A minibinder for a Rhodobacterales carrier domain-containing protein

The target, a carrier domain-containing protein from Rhodobacterales: MSFHFDTIRTDVAQALFMAPDDIGMEDNLGDLGLDSMRIMTLVLGWQDKGLTANFLSFAEDQTLAAWKAAFDAQQTNDA

The starting binder, 86 residues long: SIKEEVIREVIRRLREVLENPEISAVEVAVELADAVLEALRDPEVSEEDKEKLKALADRLFQIYKAAKTDKEEARRKIRELIEDLQ

Backbone model:
Amino acid sequence: MSFHFDTIRTDVAQALFMAPDDIGMEDNLGDLGLDSMRIMTLVLGWQDKGLTANFLSFAEDQTLAAWKAAFDAQQTNDA
Amino acid sequence: SIKEEVIREVIRRLREVLENPEISAVEVAVELADAVLEALRDPEVSEEDKEKLKALADRLFQIYKAAKTDKEEARRKIRELIEDLQ
């Protein structure tokens, strides 16, 4: 199964009841309402789809920009 | 300190999981990880304590992951974490 950063953006938007384009790359996702329970559930689901990035990469900085950087870094290891 | 209070609560809740089969290891791991991640957002927490809390969050995520597929592995990870935190 192909796993893209757009999957992350869409899943986050769905959890927040927002359109994907309404979430800024530097928006604090916790301030938008994405709690830690949701983050853990999402990361596990993404790992089931092939994400290999460490959970801490998503826990420390909760912005789409930080999560894209973590996603891009794991792609070099996966390839 | 905030770190010490979080660690105390982690130990207390994980012991409850081991002692009471009605308590879900999956749900408790999520609950505790949430508390740890909230502590990481507190600006009063030192950088040294943040590193310890990050390690704790990772351990709780590994418990969560194990608990979804292998109860005995999850229980082993829980016992190891309690021992390490003592």
């Amino acid at each position: 199964m192909s796993f893209h950063f757009d999957t992350i953006r869409t899943d986050v938007a769905q959890a927040l009841f927002m359109a994907p384009d309404d979430i800024g790359m530097e928006d604090n996702l916790g301030d938008l309402g994405l709690d830690s329970m949701r983050i853990m559930t999402l990361v596990l689901g993404w790992q089931d789809k092939g994400l290999t990035a460490n959970f801490l990469s998503f826990a420390e900085d909760q912005t789409l920009a930080a999560w894209k950087a973590a996603f891009d870094a794991q792609q070099t290891n996966d390839a | 300190s905030i770190k010490e209070e979080v660690i105390r609560e982690v130990i207390r809740r994980l012991r409850e999981v081991l002692e009471n089969p009605e308590i879900s290891a999956v749900e408790v791991a999520v609950e505790l990880a949430d508390a740890v991640l909230e502590a990481l957002r507190d600006p009063e927490v030192s950088e040294e304590d943040k590193e310890k809390l990050k390690a704790l969050a990772d351990r709780l995520f590994q418990i969560y992951k194990a608990a979804k597929t292998d109860k005995e592995e999850a229980r082993r990870k829980i016992r190891e974490l309690i021992e390490d935190l003592q």

The site was mostly helical, with a hydrophobic patch formed by target Met37, Met40, Val43, Leu44, Phe55, Leu56 and Ala59, alongside the polar Ser36, Gln47 and Glu60. The binder met it with Val30, Ala33, Asp34 and Leu37 on helix 2, and Lys54, Phe61, Tyr64 and Lys68 on helix 3. All structures and binding effects described here were computed, not measured at the bench.

Round 1, A33S/D34N/L60M, was predicted to diminish binding. Binder Ala33 had rested on target Met40 and binder Asp34 had hydrogen-bonded to target Ser36, while binder Leu60 had no steady contact. The variant could not be placed reliably, leaving the cause unresolved.

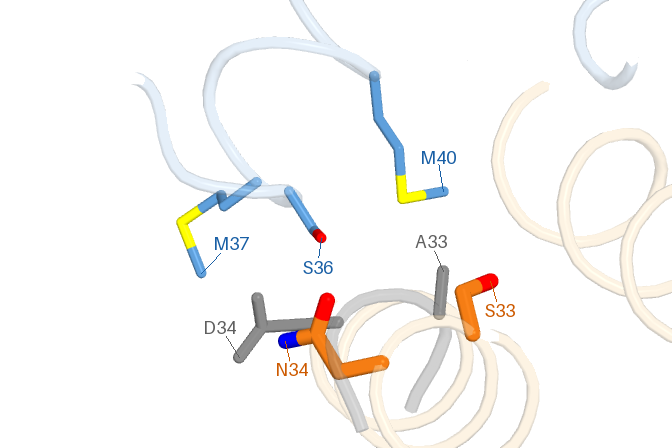
D34N and A33S (old side chains gray, new orange) with target Ser36, Met37 and Met40 (blue). Each close-up shows one of several predicted models, with close polar atoms joined by dashes; the text goes by what most predictions agree on, which may be fewer bonds.

In round 2, Y64E sent computed binding sharply down. The binder's tyrosine had covered target Met40 and Leu44. No dependable pose emerged with glutamate, whose charge probably suited that greasy surface poorly.

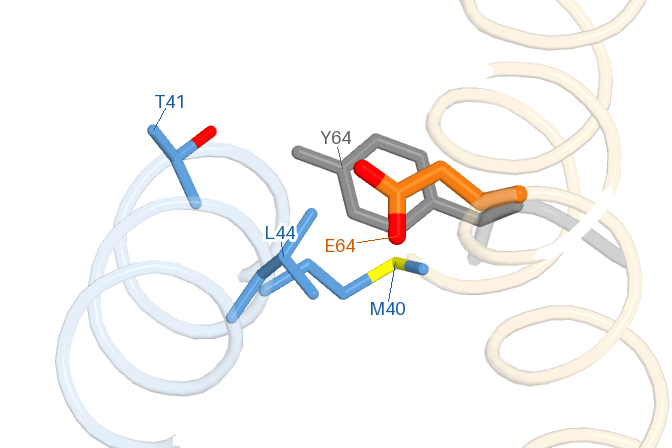
Y64E, overlaid on the earlier pose, with target Met40, Thr41 and Leu44.

With A33V/F61Y in round 3, the modelled interface improved, making this the current lead. The larger valine kept target Met40 and reached Phe55. Binder Tyr61 gave up packing on target Met40, Val43 and Leu44, but hydrogen-bonded to Gln47 and the Leu44 backbone, which a phenylalanine side chain cannot do. Either mutation could have supplied the gain.

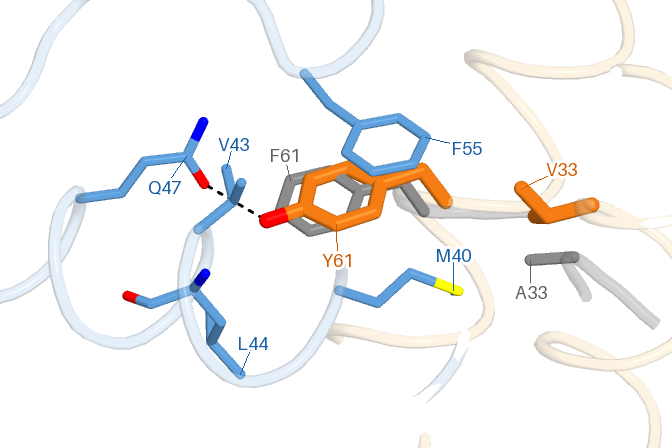
F61Y and A33V with target Met40, Leu44, Gln47 and Phe55.

Round 4, Y64I, was far inferior by the score. The binder ring lying on target Met40 and Leu44 was gone, and the pose became uncertain. Hydrophobicity alone seemed insufficient, perhaps because branched isoleucine lacks a ring's reach and flat face.

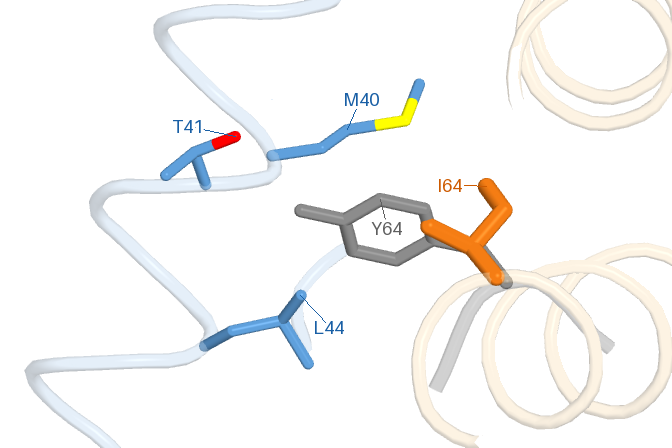
Y64I with target Met40, Thr41 and Leu44.

K54A/K65M, in round 5, was predicted to diminish binding greatly. On binder helix 3, Lys54 had formed a salt bridge with target Glu60, and Lys65 had leaned on target Leu44. Alanine cannot keep that bridge, a plausible cause, though the mutations were not separated and no trustworthy pose resulted.

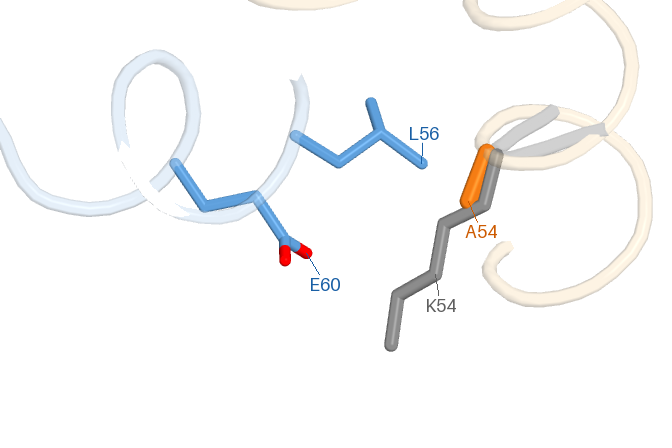
K54A, overlaid on the earlier pose, with target Leu56 and Glu60.

Round 6 tried V33W/D34E/A57M, and the modelled interface deteriorated severely. All three side chains grew, at binder positions facing target Met40 and Phe55, Ser36, and Leu56, respectively. Crowding, especially from tryptophan, was a reasonable guess, but the complex was too uncertain to show it.

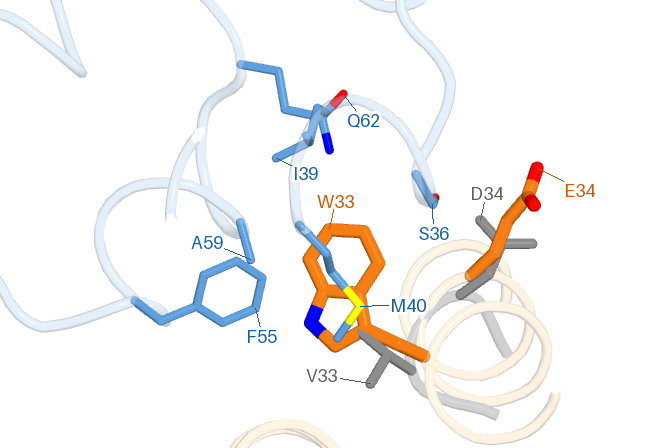
V33W and D34E with target Ser36, Met40 and Phe55.

Computed binding went down with D34R in round 7. The binder's aspartate had hydrogen-bonded to target Ser36, whereas arginine only grazed Ser36 and Met37. A short hydrogen-bond acceptor apparently fitted here better than a long, positive donor.

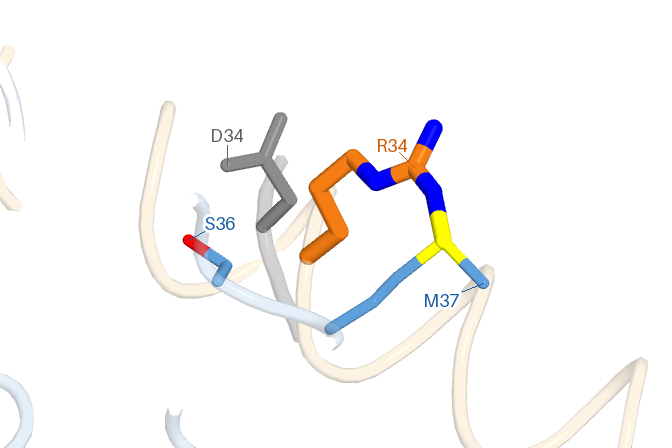
D34R with target Ser36 and Met37.

Round 8, V30F/L37F/Y64N, was much inferior by the score and gave no reliable pose. It added bulk where binder Val30 had met target Met37 and Met40, and where binder Leu37 had met target Ala59. It also removed the ring at binder position 64, which, judging from rounds 2 and 4, might have been damaging enough.

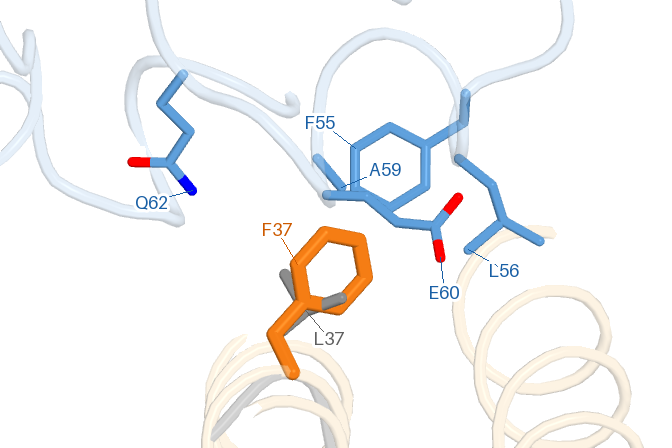
L37F, overlaid on the earlier pose, with target Phe55, Ala59 and Glu60.

Y64F, in round 9, was predicted to boost binding and joined the current lead. The ring retained target Met40 and Leu44 and added Thr41. Binder Val26, Val30 and Lys54 gained packing on target Met37, Ser36 and Leu56, respectively, while binder Asp34 lost its packing on Ser36. Dropping the hydroxyl probably let the ring settle better on this largely nonpolar surface.

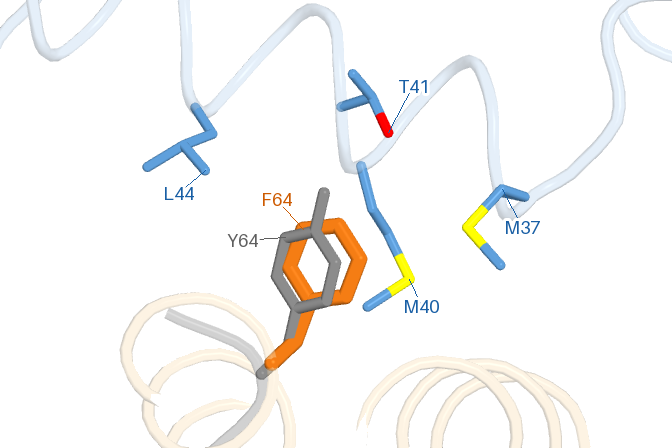
Y64F with target Met37, Met40, Thr41 and Leu44.

In round 10, V30T brought computed binding down. Threonine touched target Ser36, Met37 and Met40 just as valine had, so the contacts did not explain the loss. Burying a hydroxyl against methionines may have been costly.

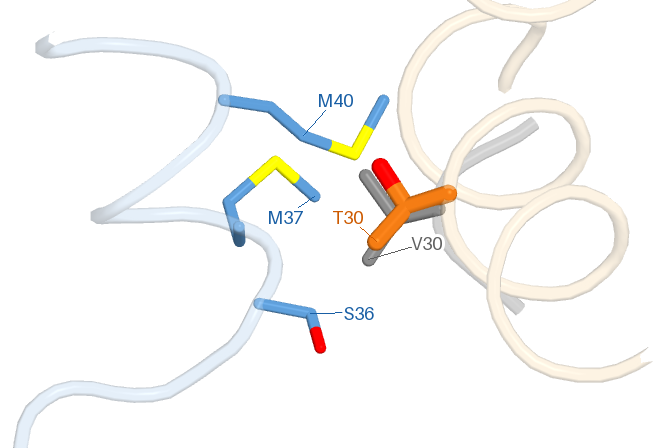
V30T with target Ser36, Met37 and Met40.

After Y61Q in round 11, the modelled interface deteriorated sharply. Glutamine kept only target Phe55, losing the packing on Met40 and Gln47 and the hydrogen bonds to Gln47 and the Leu44 backbone. Binder Phe64 also lost target Thr41. A flexible amide seemed unable to replace a hydroxyl held on a rigid ring.

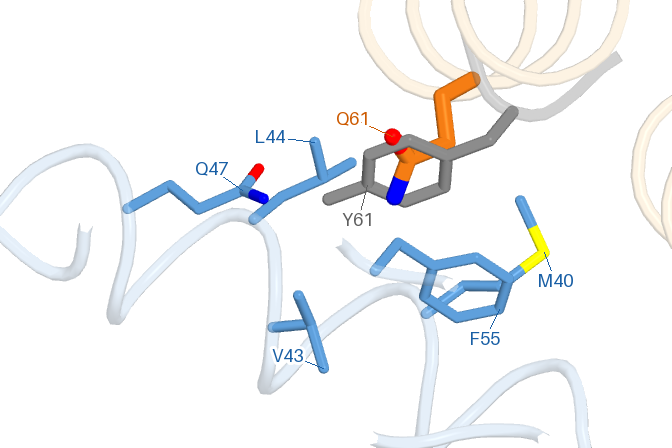
Y61Q with target Met40, Leu44, Gln47 and Phe55.

Round 12, D58F/Y61M, was inferior by the score. Binder Asp58 had skimmed target Asn54, and phenylalanine there found no steady partner. Binder Met61 packed against target Met40, Leu44 and Phe55 without the tyrosine's hydrogen bonds. Gains elsewhere, including a salt bridge from binder Lys65 to target Asp48, apparently did not compensate.

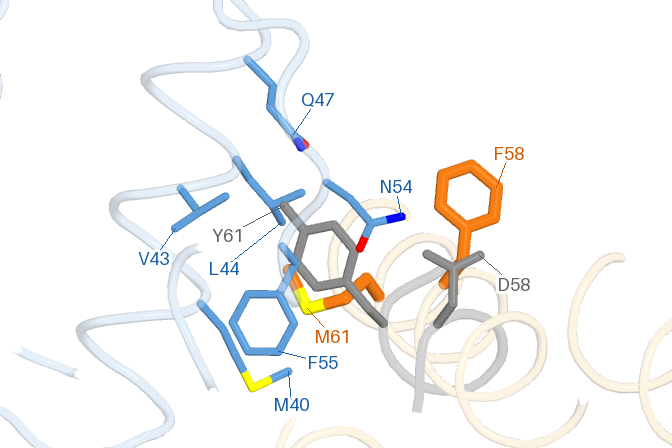
Y61M and D58F with target Met40, Leu44, Gln47, Asn54 and Phe55.

K68R, in round 13, left computed binding about unchanged and was not kept. The binder's lysine had brushed target Thr41 and Leu44. Arginine lay more firmly on Leu44, suggesting that extra contact here mattered little.

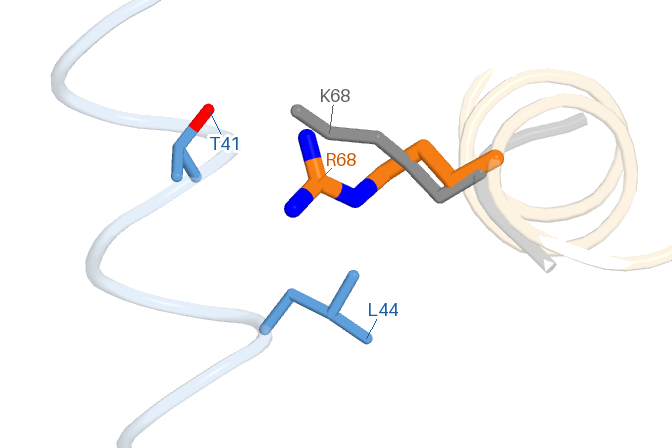
K68R with target Thr41 and Leu44.

Round 14, L40N/Y61H, was predicted to diminish binding. Position 40, on binder helix 2, stayed at the fringe near target Glu60. Binder His61 packed against target Met40, Val43, Leu44 and Phe55 and hydrogen-bonded to the Met40 backbone. The bonds to target Gln47 and Leu44 were lost, possibly because the smaller ring fell short.

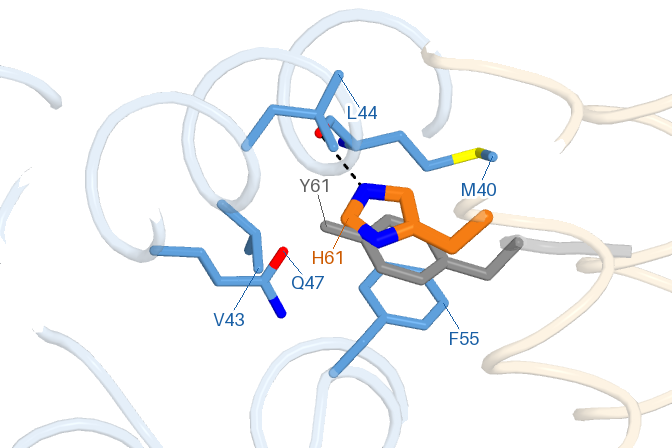
Y61H with target Met40, Val43, Leu44, Gln47 and Phe55.

With A57L/D58Q/K65G in round 15, computed binding went up, and these helix 3 mutations entered the current lead. Binder Ala57 had scarcely reached target Leu56, whereas leucine packed against both Phe55 and Leu56. Binder Gln58 made only glancing contacts, and Gly65 largely let go of target Leu44. Elsewhere, binder helix 3 gained packing while Val26, Val30 and Val33 lost some. Filling space with leucine was the likeliest benefit, though it was never tested alone.

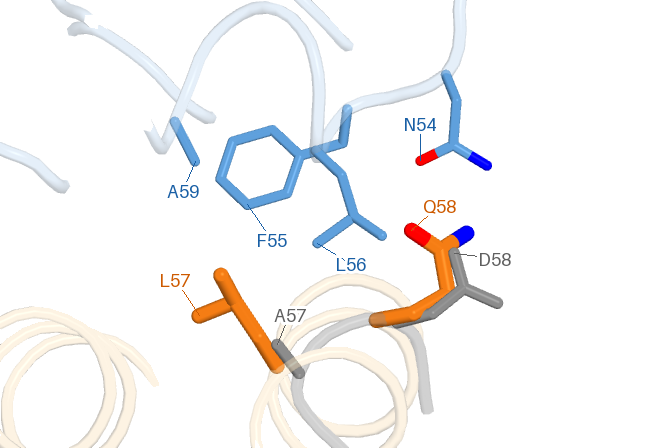
A57L and D58Q with target Asn54, Phe55 and Leu56.

Round 16, K54N/L57W, was far inferior by the score. Binder Asn54 lost the salt bridge to target Glu60 and hardly reached Leu56. Tryptophan contacted target Asn54, Phe55 and Leu56, but binder Tyr61 lost target Gln47, and binder Leu37 shifted from target Ala59 to Phe55. The missing charge, displacement by the bulky ring, or both could have been responsible.

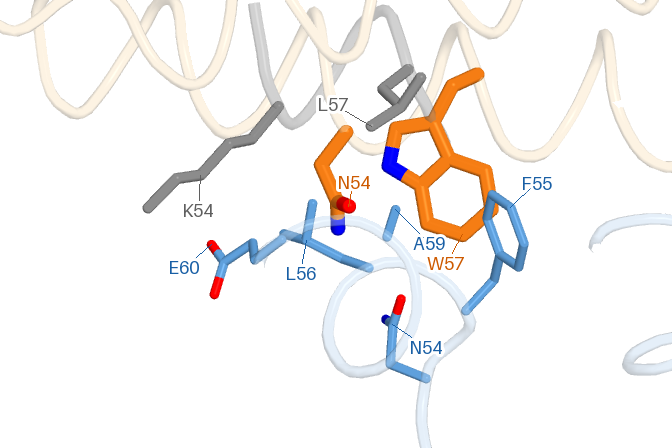
L57W and K54N with target Asn54, Phe55, Leu56 and Glu60.

In round 17, V30I/D34E/K68E sent computed binding steeply down. Binder Ile30 retained target Met37 and Met40, while Glu34 touched target Ser36 without the hydrogen bond. Binder Glu68 stayed marginal, and Phe64 lost target Met37. Glutamate at position 34 may have been too long for the bond, though its share of the loss was not isolated.

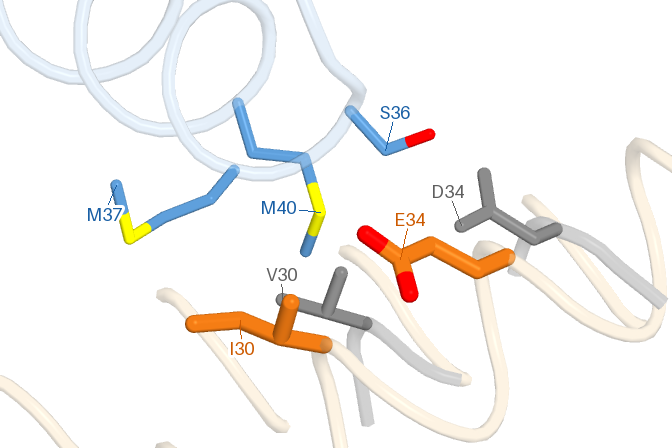
V30I and D34E with target Ser36, Met37 and Met40.

The best design, from round 15, carried A33V/A57L/D58Q/F61Y/Y64F/K65G, had a confidently modelled interface and was far superior to the start by the score: SIKEEVIREVIRRLREVLENPEISAVEVAVELVDAVLEALRDPEVSEEDKEKLKALLQRLYQIFGAAKTDKEEARRKIRELIEDLQ

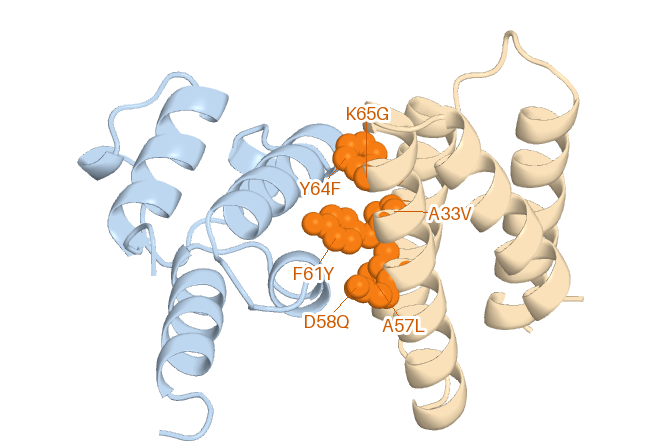
The final complex, with the target pale blue, the binder pale orange and the mutated side chains as orange spheres.

For this target, the predictions favored a pair of aromatic rings on binder helix 3. Tyr61 combined packing with hydrogen bonds to target Gln47 and the Leu44 backbone, while Phe64 covered target Met37, Met40 and Leu44. Around them, moderate aliphatic side chains fared best: binder Val30 and Val33 on the target methionines, Leu37 on target Ala59, and Leu57 on target Phe55 and Leu56. The favored polar partners were a short acceptor, binder Asp34, for target Ser36, and a positive charge, binder Lys54, for target Glu60.

In the binder, the predictions argued against nonaromatic residues at 61 or 64, a hydroxyl at 30, and long side chains at 34. They also disfavored removing Lys54 or placing bulky rings at 30, 33, 37 or 57, although that evidence came only from combined mutations.